Researcher: The target is a GSKIP domain-containing protein from the fungal family Fomitopsidaceae, possibly just one domain of it.

Target sequence: MDCQQTVAPSSSVSGSPHSLPDAFPGGELLNALKEHSFGISHYGILRTSPHEAKARVVLLEENVVTVLLTTDGYSIADGDECRGGTFESLEDLLAAVSPRFVESRQQSLIAKLQLLAESEDRQKEI

Starting nanobody, numbered sequentially along the chain: QVQLQESGGGLVQAGGSLRLSCAASGSILSTKPVGWYRQAPGKQREFVAISTSRGTDYAGSVKGRFTISRDNAKNTVYLQMNSLEPEDTAVYYCNVSWNGKQYWGQGTQVTVSA

Predicted starting complex, target first:
């Protein structure tokens, strides 16, 4: 489990907070964070390279974690070392560490189902 | 649309102090987590500090020297930097996430001479 936050920067242009990652892993991490923003209090991209991307994430519990994405998947970086297992998706990682994320996701699903039920009722009413 | 503006950077001797400010349009900074990040020349951007509703969190390299605080009346977040070292030389950025988007300021330069 050798994931380090001290990896030297690449030669790519990465230092402006307005530079956005293009693809994997930086682009995928950013897109995953945006997609799950309903269940996250705050996030900020720390570093991207061809081999890894990191983000500081504030959970709905207001706890702070560092998320790492590599070809091995998603994991939590804990200071100088990665801790815990590797997840196939940001959703699985968040569900494992954030009970309030799970609640938020469930509420979002319920609201979507209610919208579908209202649409079906409108179409089937006398 | 959130707009953030950092200020308060400058040149200071080692051991000195600076206070950075992050001001925003609207009241977003009073209710949302606000982070400070920095980037030194030739290095990746790194986390410095974050203020949340549960408290504050700091990078180990700045803990005990830097303090983040809020002034809700001015919709401003501060980073008080004490006992500055040459290794603290960087452009400092504030950041807030709102409505699924990240908002960054343009940055303020901090230079610490030996």
């Amino acid at each position: 489990m050798d994931c380090q936050q001290t990896v030297a920067p690449s030669s790519s242009v990465s230092g402006s907070p307005h530079s956005l990652p293009d693809a994997f892993p930086g682009g995928e991490l950013l897109n995953a964070l945006k997609e799950h923003s309903f269940g996250i209090s705050h996030y900020g991209i720390l570093r991207t390279s061809p081999h890894e991307a990191k983000a500081r994430v504030v959970l709905l519990e207001e706890n702070v974690v560092t998320v790492l994405l590599t070809t091995d998947g998603y994991s939590i970086a804990d200071g100088d070392e990665c801790r815990g297992g590797t997840f196939e998706s940001l959703e699985d990682l968040l569900a494992a560490v954030s009970p309030r994320f799970v609640e938020s996701r469930q509420q979002s699903l319920i609201a979507k189902l209610q919208l579908l039920a209202e649409s079906e009722d409108r179409q089937k009413e006398i | 649309q959130v707009q953030l503006q950092e200020s308060g950077g400058g040149l200071v001797q080692a051991g000195g102090s600076l206070r950075l400010s992050c001001a925003a349009s609207g009241s977003i900074l009073s209710t949302k987590p606000v982070g400070w990040y920095r980037q030194a020349p030739g290095k990746q951007r790194e986390f410095v500090a974050i203020s949340t509703s549960r408290g504050t969190d700091y990078a180990g390299s700045v803990k005990g020297r830097f303090t983040i605080s809020r002034d809700n009346a001015k919709n401003t977040v501060y980073l008080q930097m004490n006992s500055l070292e040459p290794e603290d030389t960087a452009v400092y950025y504030c950041n807030v996430s709102w409505n699924g988007k990240q908002y960054w300021g343009q940055g303020t330069q901090v230079t610490v001479s030996a």

Where is the site?

Modeller: It centres on the target's strand residues S41 to R47, R56 and V58, and extends to E61 to V64, the G15 to H18 loop and a helix bearing K34. All structures and outcomes here are computed, with no experimental measurement behind them.

Researcher: Take the nanobody's CDR3 first. What does S97E do?

Modeller: S97 hydrogen-bonds to the target's H42 and Y43 backbone. The replacement is predicted to be harmful, leaving no reliable placement. Glutamate is probably too long or too charged for this spot.

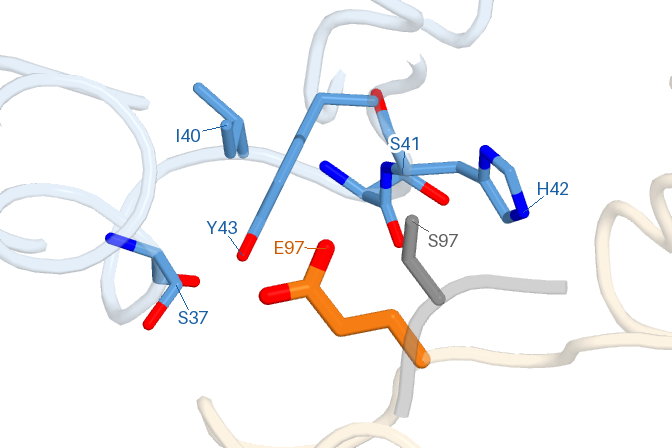
S97E near target H42 and Y43, with the old side chain gray, the new one orange and target residues blue. Here and below, any dashes link polar atoms that lie close in one sampled model; the text goes by what most predictions agree on, which may be fewer bonds.

Researcher: And G35E, in CDR1?

Modeller: G35 only grazes target H42. This variant comes out ahead in the prediction and becomes the working design. E35 hydrogen-bonds to H42 and forms a salt bridge with target R56, while the pose shifts and the nanobody's D57 loses its own bridge to R56. Glutamate seems to fill a vacancy with chemistry suiting both partners.

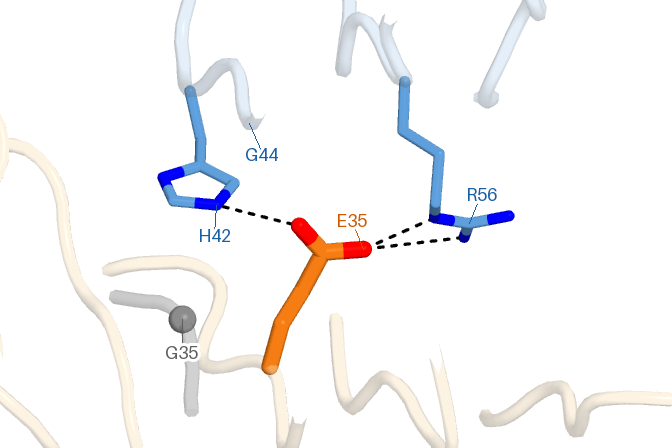
G35E with target H42, G44 and R56.

Researcher: What about P33E+I50T?

Modeller: P33 in CDR1 rests against target H42 and V58; I50 in CDR2 brushes R56, V58 and V64. The pair is predicted to be severely damaging, with no dependable pose. Polar groups may suit those valines poorly, though either replacement could be responsible.

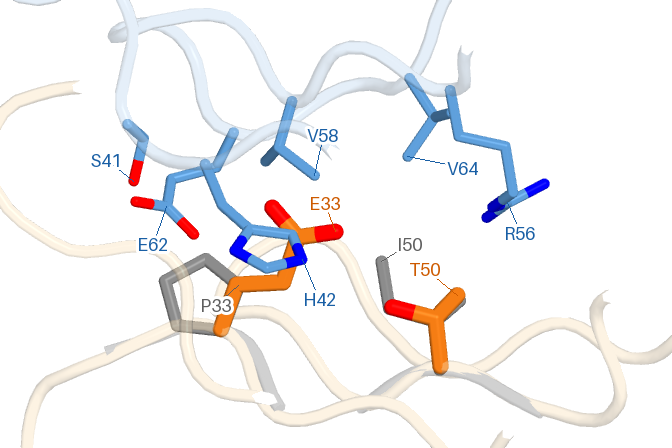
P33E+I50T overlaid on the earlier pose, near target H42, R56 and V58.

Researcher: How does L29S+R54K fare?

Modeller: L29 in CDR1 has no lasting target contact, while R54 in CDR2 lies against target E62 and N63. The calculation strongly disfavors the variant and cannot place it reliably. Lysine keeps the charge, so the contacts offer little explanation; L29 might support its own loop.

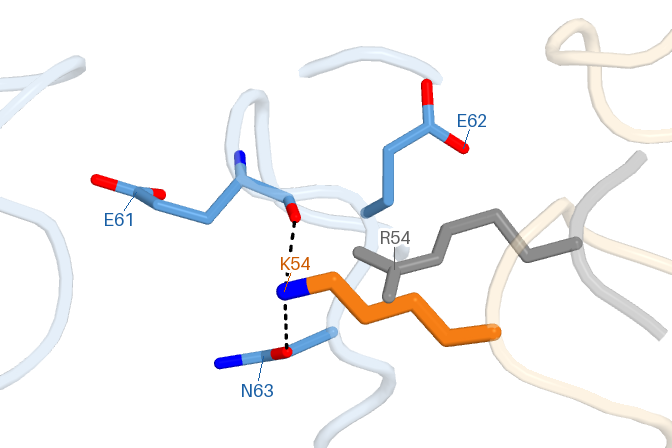
R54K beside target E61, E62 and N63.

Researcher: And P33Y+N95T?

Modeller: P33 contacts target H42 and V58, and N95 in CDR3 hydrogen-bonds to H42. The result is computed to be very unfavorable, and the pose becomes uncertain. Tyrosine may crowd the strand, or threonine may fall short of the histidine.

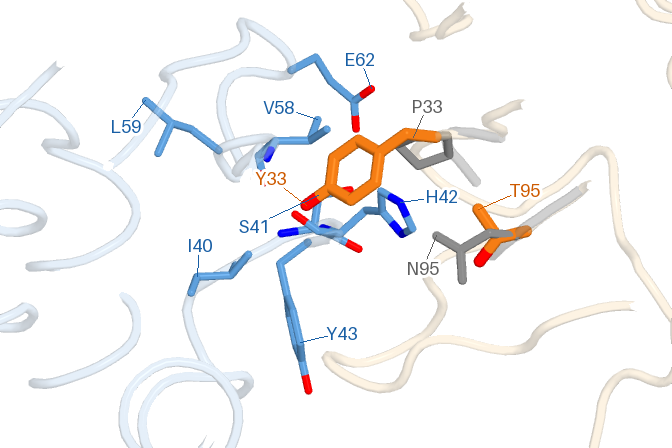
P33Y+N95T laid onto the earlier pose, around target H42 and V58.

Researcher: What happens with R54D alone?

Modeller: R54 leans on target E62 and N63. The variant falls far behind in the prediction, without a credible docking. Aspartate would bring negative charge toward the target's E61 and E62, so repulsion is a likely cause.

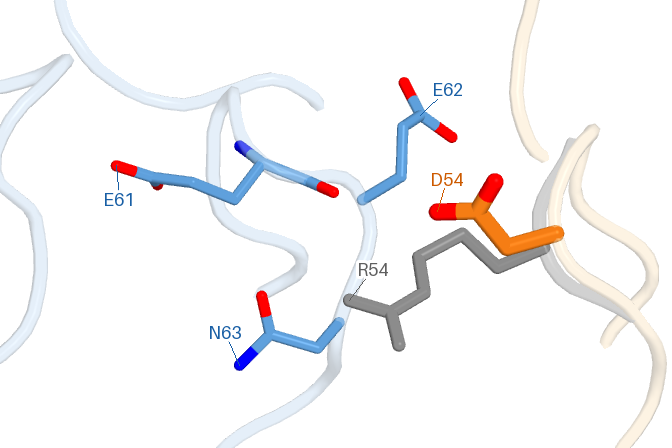
R54D superimposed on the earlier pose, by target E61, E62 and N63.

Researcher: What of Q102R+Y103R, in CDR3?

Modeller: Q102 sits against target Y43, and Y103 has no regular partner. The pair is predicted to be very harmful, yielding no trustworthy complex. Arginine may fit badly beside Y43, or losing the tyrosine may unsettle the loop.

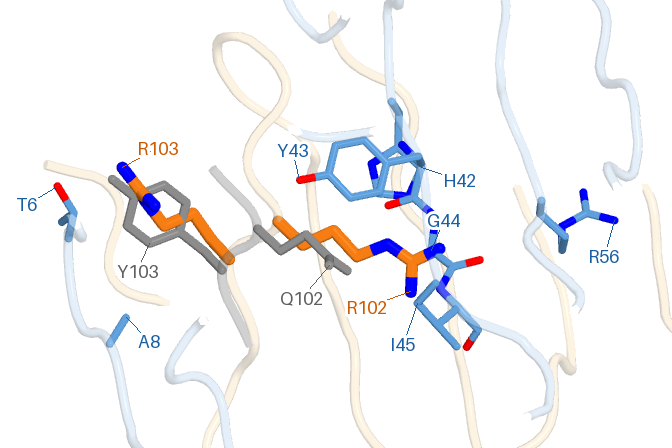
Q102R+Y103R on the earlier pose, with target Y43, G44 and I45.

Researcher: And T52D+S53N, in CDR2?

Modeller: T52 skims target V58 and E62, while S53 hydrogen-bonds to E62 through backbone and side chain. This is heavily disfavored by the calculation, and no firm pose emerges. An acid facing E62 is a plausible cause, but the asparagine may contribute.

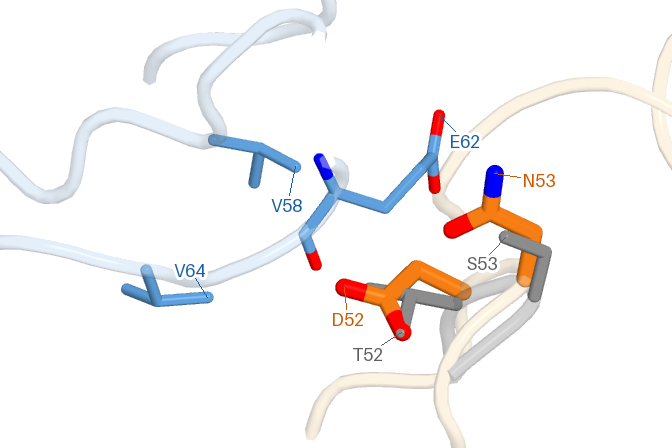
T52D+S53N overlaid on the earlier pose, near target V58, E62 and V64.

Researcher: How about R54K+K101E?

Modeller: R54 touches target E62 and N63; K101 in CDR3 makes no consistent contact. The pair is predicted to be advantageous, and both join the working design. K54 hydrogen-bonds to the target's N63 and E61 backbone, and E101 forms a salt bridge with target K34, where lysine would have faced a like charge. Either may bring the gain. Since K54 is acceptable here, L29S looks the likelier culprit in the earlier pairing.

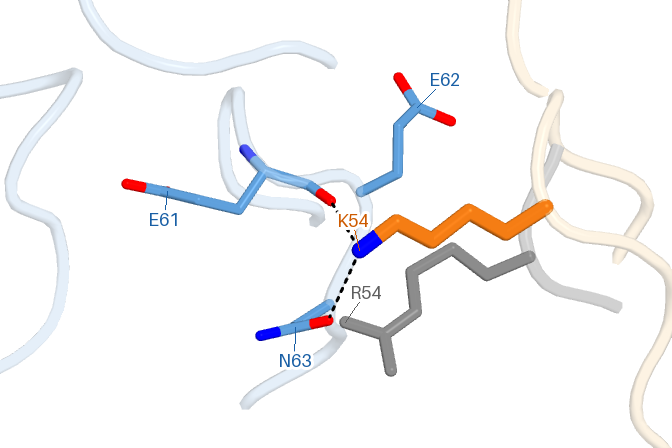
R54K with target E61, E62 and N63.

Researcher: What does S53F+N95E do?

Modeller: S53 hydrogen-bonds to target E62, and N95 to target H42. The variant is computed to be unfavorable. F53 keeps the backbone bond but has no hydroxyl to offer, and E95 merely grazes H42, Y43 and G44. Losing either polar contact could explain the decline.

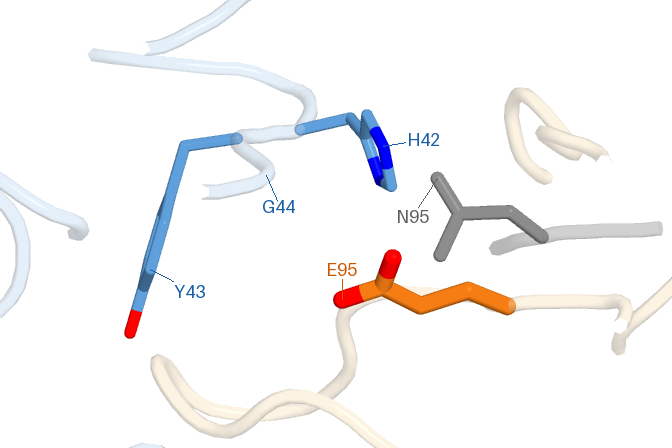
N95E beside target H42, Y43 and G44.

Researcher: And K54Y+Q102K?

Modeller: K54 engages target E61, E62 and N63. Q102 lies against Y43 and now hydrogen-bonds to the I45 backbone. The pair is predicted to be highly damaging, with the placement left unresolved. Tyrosine removes a positive charge beside the acidic residues, and lysine may not reproduce glutamine's hydrogen bonding.

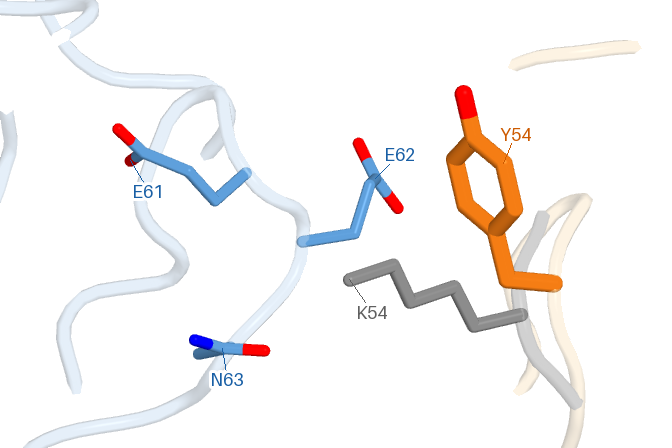
K54Y laid onto the earlier pose, near target E61, E62 and N63.

Researcher: What about E35L+S97G?

Modeller: E35 links target H42 and R56, while S97 bonds to H42 and the Y43 backbone. This comes out far behind in the prediction, lacking a convincing pose. Both replacements remove polar groups that hold H42, which probably undermines the centre of the interface.

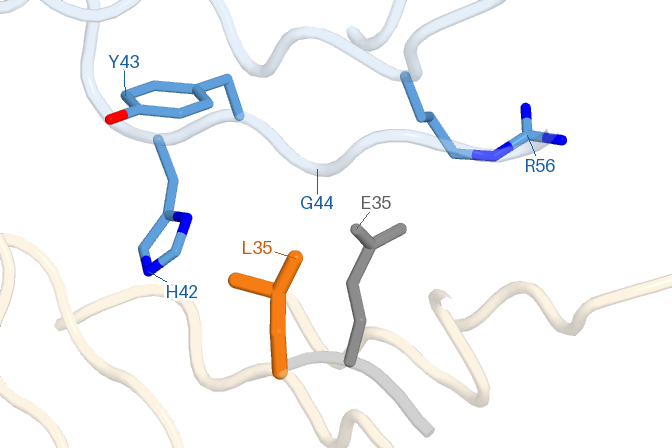
E35L with target H42, Y43, G44 and R56.

Researcher: And P33A+E35G?

Modeller: P33 rests on target H42, and E35 engages H42 and R56. The calculation disfavors the pair. The pose shifts, and both small residues make only glancing contact. Losing the salt bridge likely matters, given the earlier gain from G35E alone, though alanine's share is unknown.

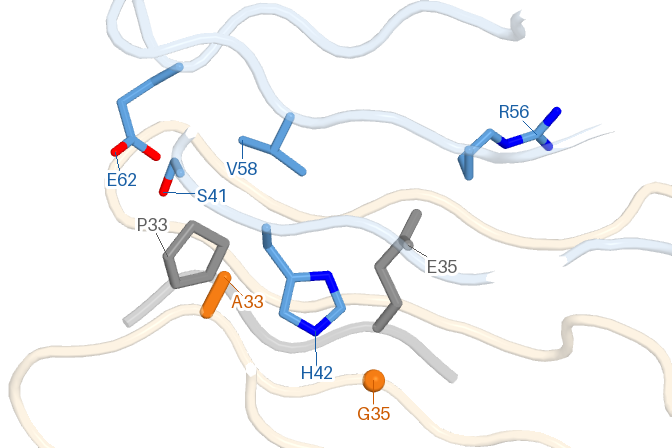
P33A+E35G near target S41, H42 and R56.

Researcher: How does T56S+S97T fare?

Modeller: The nanobody's T56, in CDR2, has no persistent contact; S97 bonds to target H42 and Y43. The pair is predicted to be helpful and enters the working design. S56 still has no steady partner. T97 retains serine's hydrogen bonds and also nestles against Y43, so its extra methyl group is a plausible, though not isolated, source of the gain.

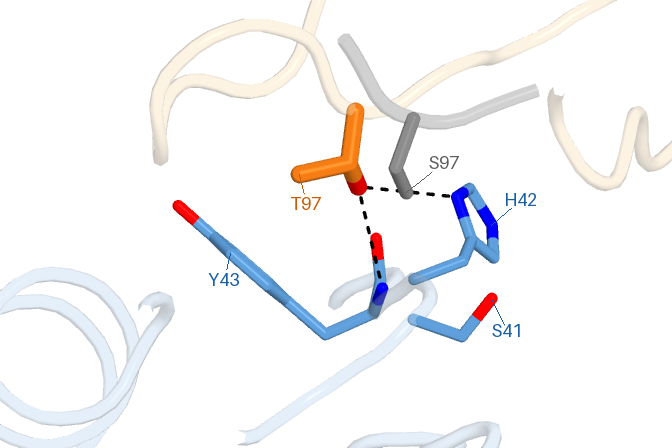
S97T beside target S41, H42 and Y43.

Researcher: What of V96Q+E101Y?

Modeller: V96 in CDR3 brushes target H42, and E101 has its salt bridge to K34. The pair is predicted to be tolerated, scarcely changing anything, so the working design stays. Q96 remains peripheral, and Y101 lies against K34 without a bridge. Aromatic contact with the lysine may substitute for charge pairing.

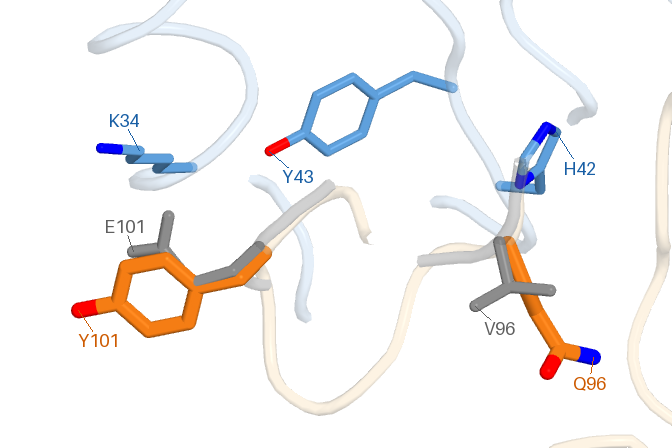
V96Q+E101Y with target K34, H42 and Y43.

Researcher: And T52R+S53R?

Modeller: T52 lightly contacts target E62, to which S53 hydrogen-bonds. The calculation favors this variant, making it the working design. R52 lies along E62 and bonds to its backbone, R53 keeps only the backbone bond, and K54 gains bonds to E62 and N63 while losing that to E61. Positive charge probably complements this acidic patch, although no salt bridge appears.

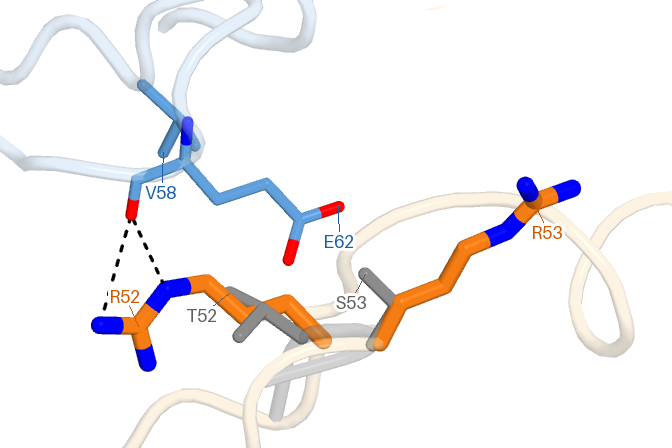
T52R+S53R near target V58 and E62.

Researcher: What does K54E+Q102K do?

Modeller: K54 bonds to target E62 and N63, while Q102 runs along Y43 and I45, bonding to their backbone. The pair is computed to be strongly unfavorable, and no reliable arrangement remains. Glutamate likely repels the acidic patch, as aspartate seemed to, but Q102K also appears in another poor variant.

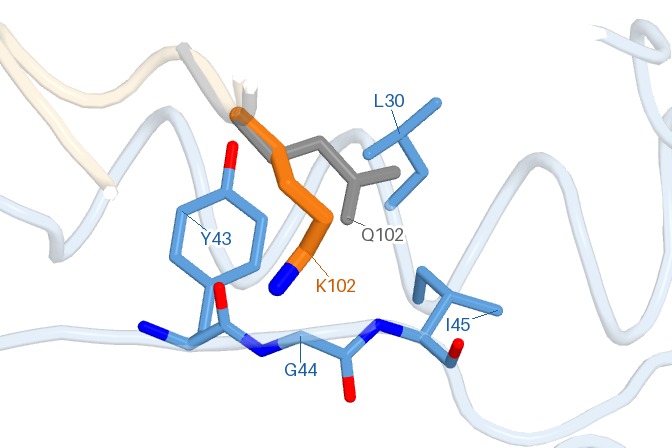
Q102K overlaid on the earlier pose, near target Y43, G44 and I45.

Researcher: Which design is best overall?

Modeller: The one carrying G35E+T52R+S53R+R54K+T56S+S97T+K101E. It comes out far ahead of the start in the prediction, with a confidently modelled interface.

Final sequence: QVQLQESGGGLVQAGGSLRLSCAASGSILSTKPVEWYRQAPGKQREFVAISRRKGSDYAGSVKGRFTISRDNAKNTVYLQMNSLEPEDTAVYYCNVTWNGEQYWGQGTQVTVSA

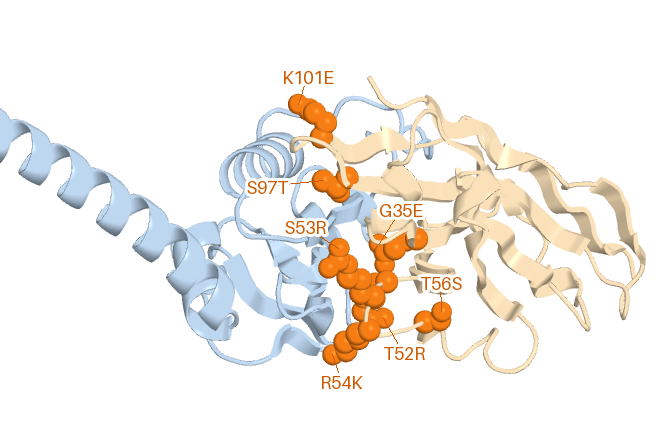
The final complex, with the target pale blue, the nanobody pale orange and side chains that differ from the start as orange spheres.

Researcher: So what does this target want from a binder?

Modeller: The predictions favor polar side chains around target H42: glutamate at nanobody position 35, which also pairs with target R56, asparagine at 95, and threonine or serine at 97. They favor basic residues at binder positions 52 to 54, facing the target's E61 to N63, and glutamate or tyrosine at 101, facing K34. The best design also keeps P33 against H42 and Q102 along the target's strand, while framework residues, whose roles are untested, contact the G15 to H18 loop, L46 and R47.

The predictions argue against aspartate at 54 and glutamate at 97. On evidence from paired replacements, they also discourage other acids at 52 or 54, removing E35, replacing P33, N95 or L29, and placing a positive charge at 102.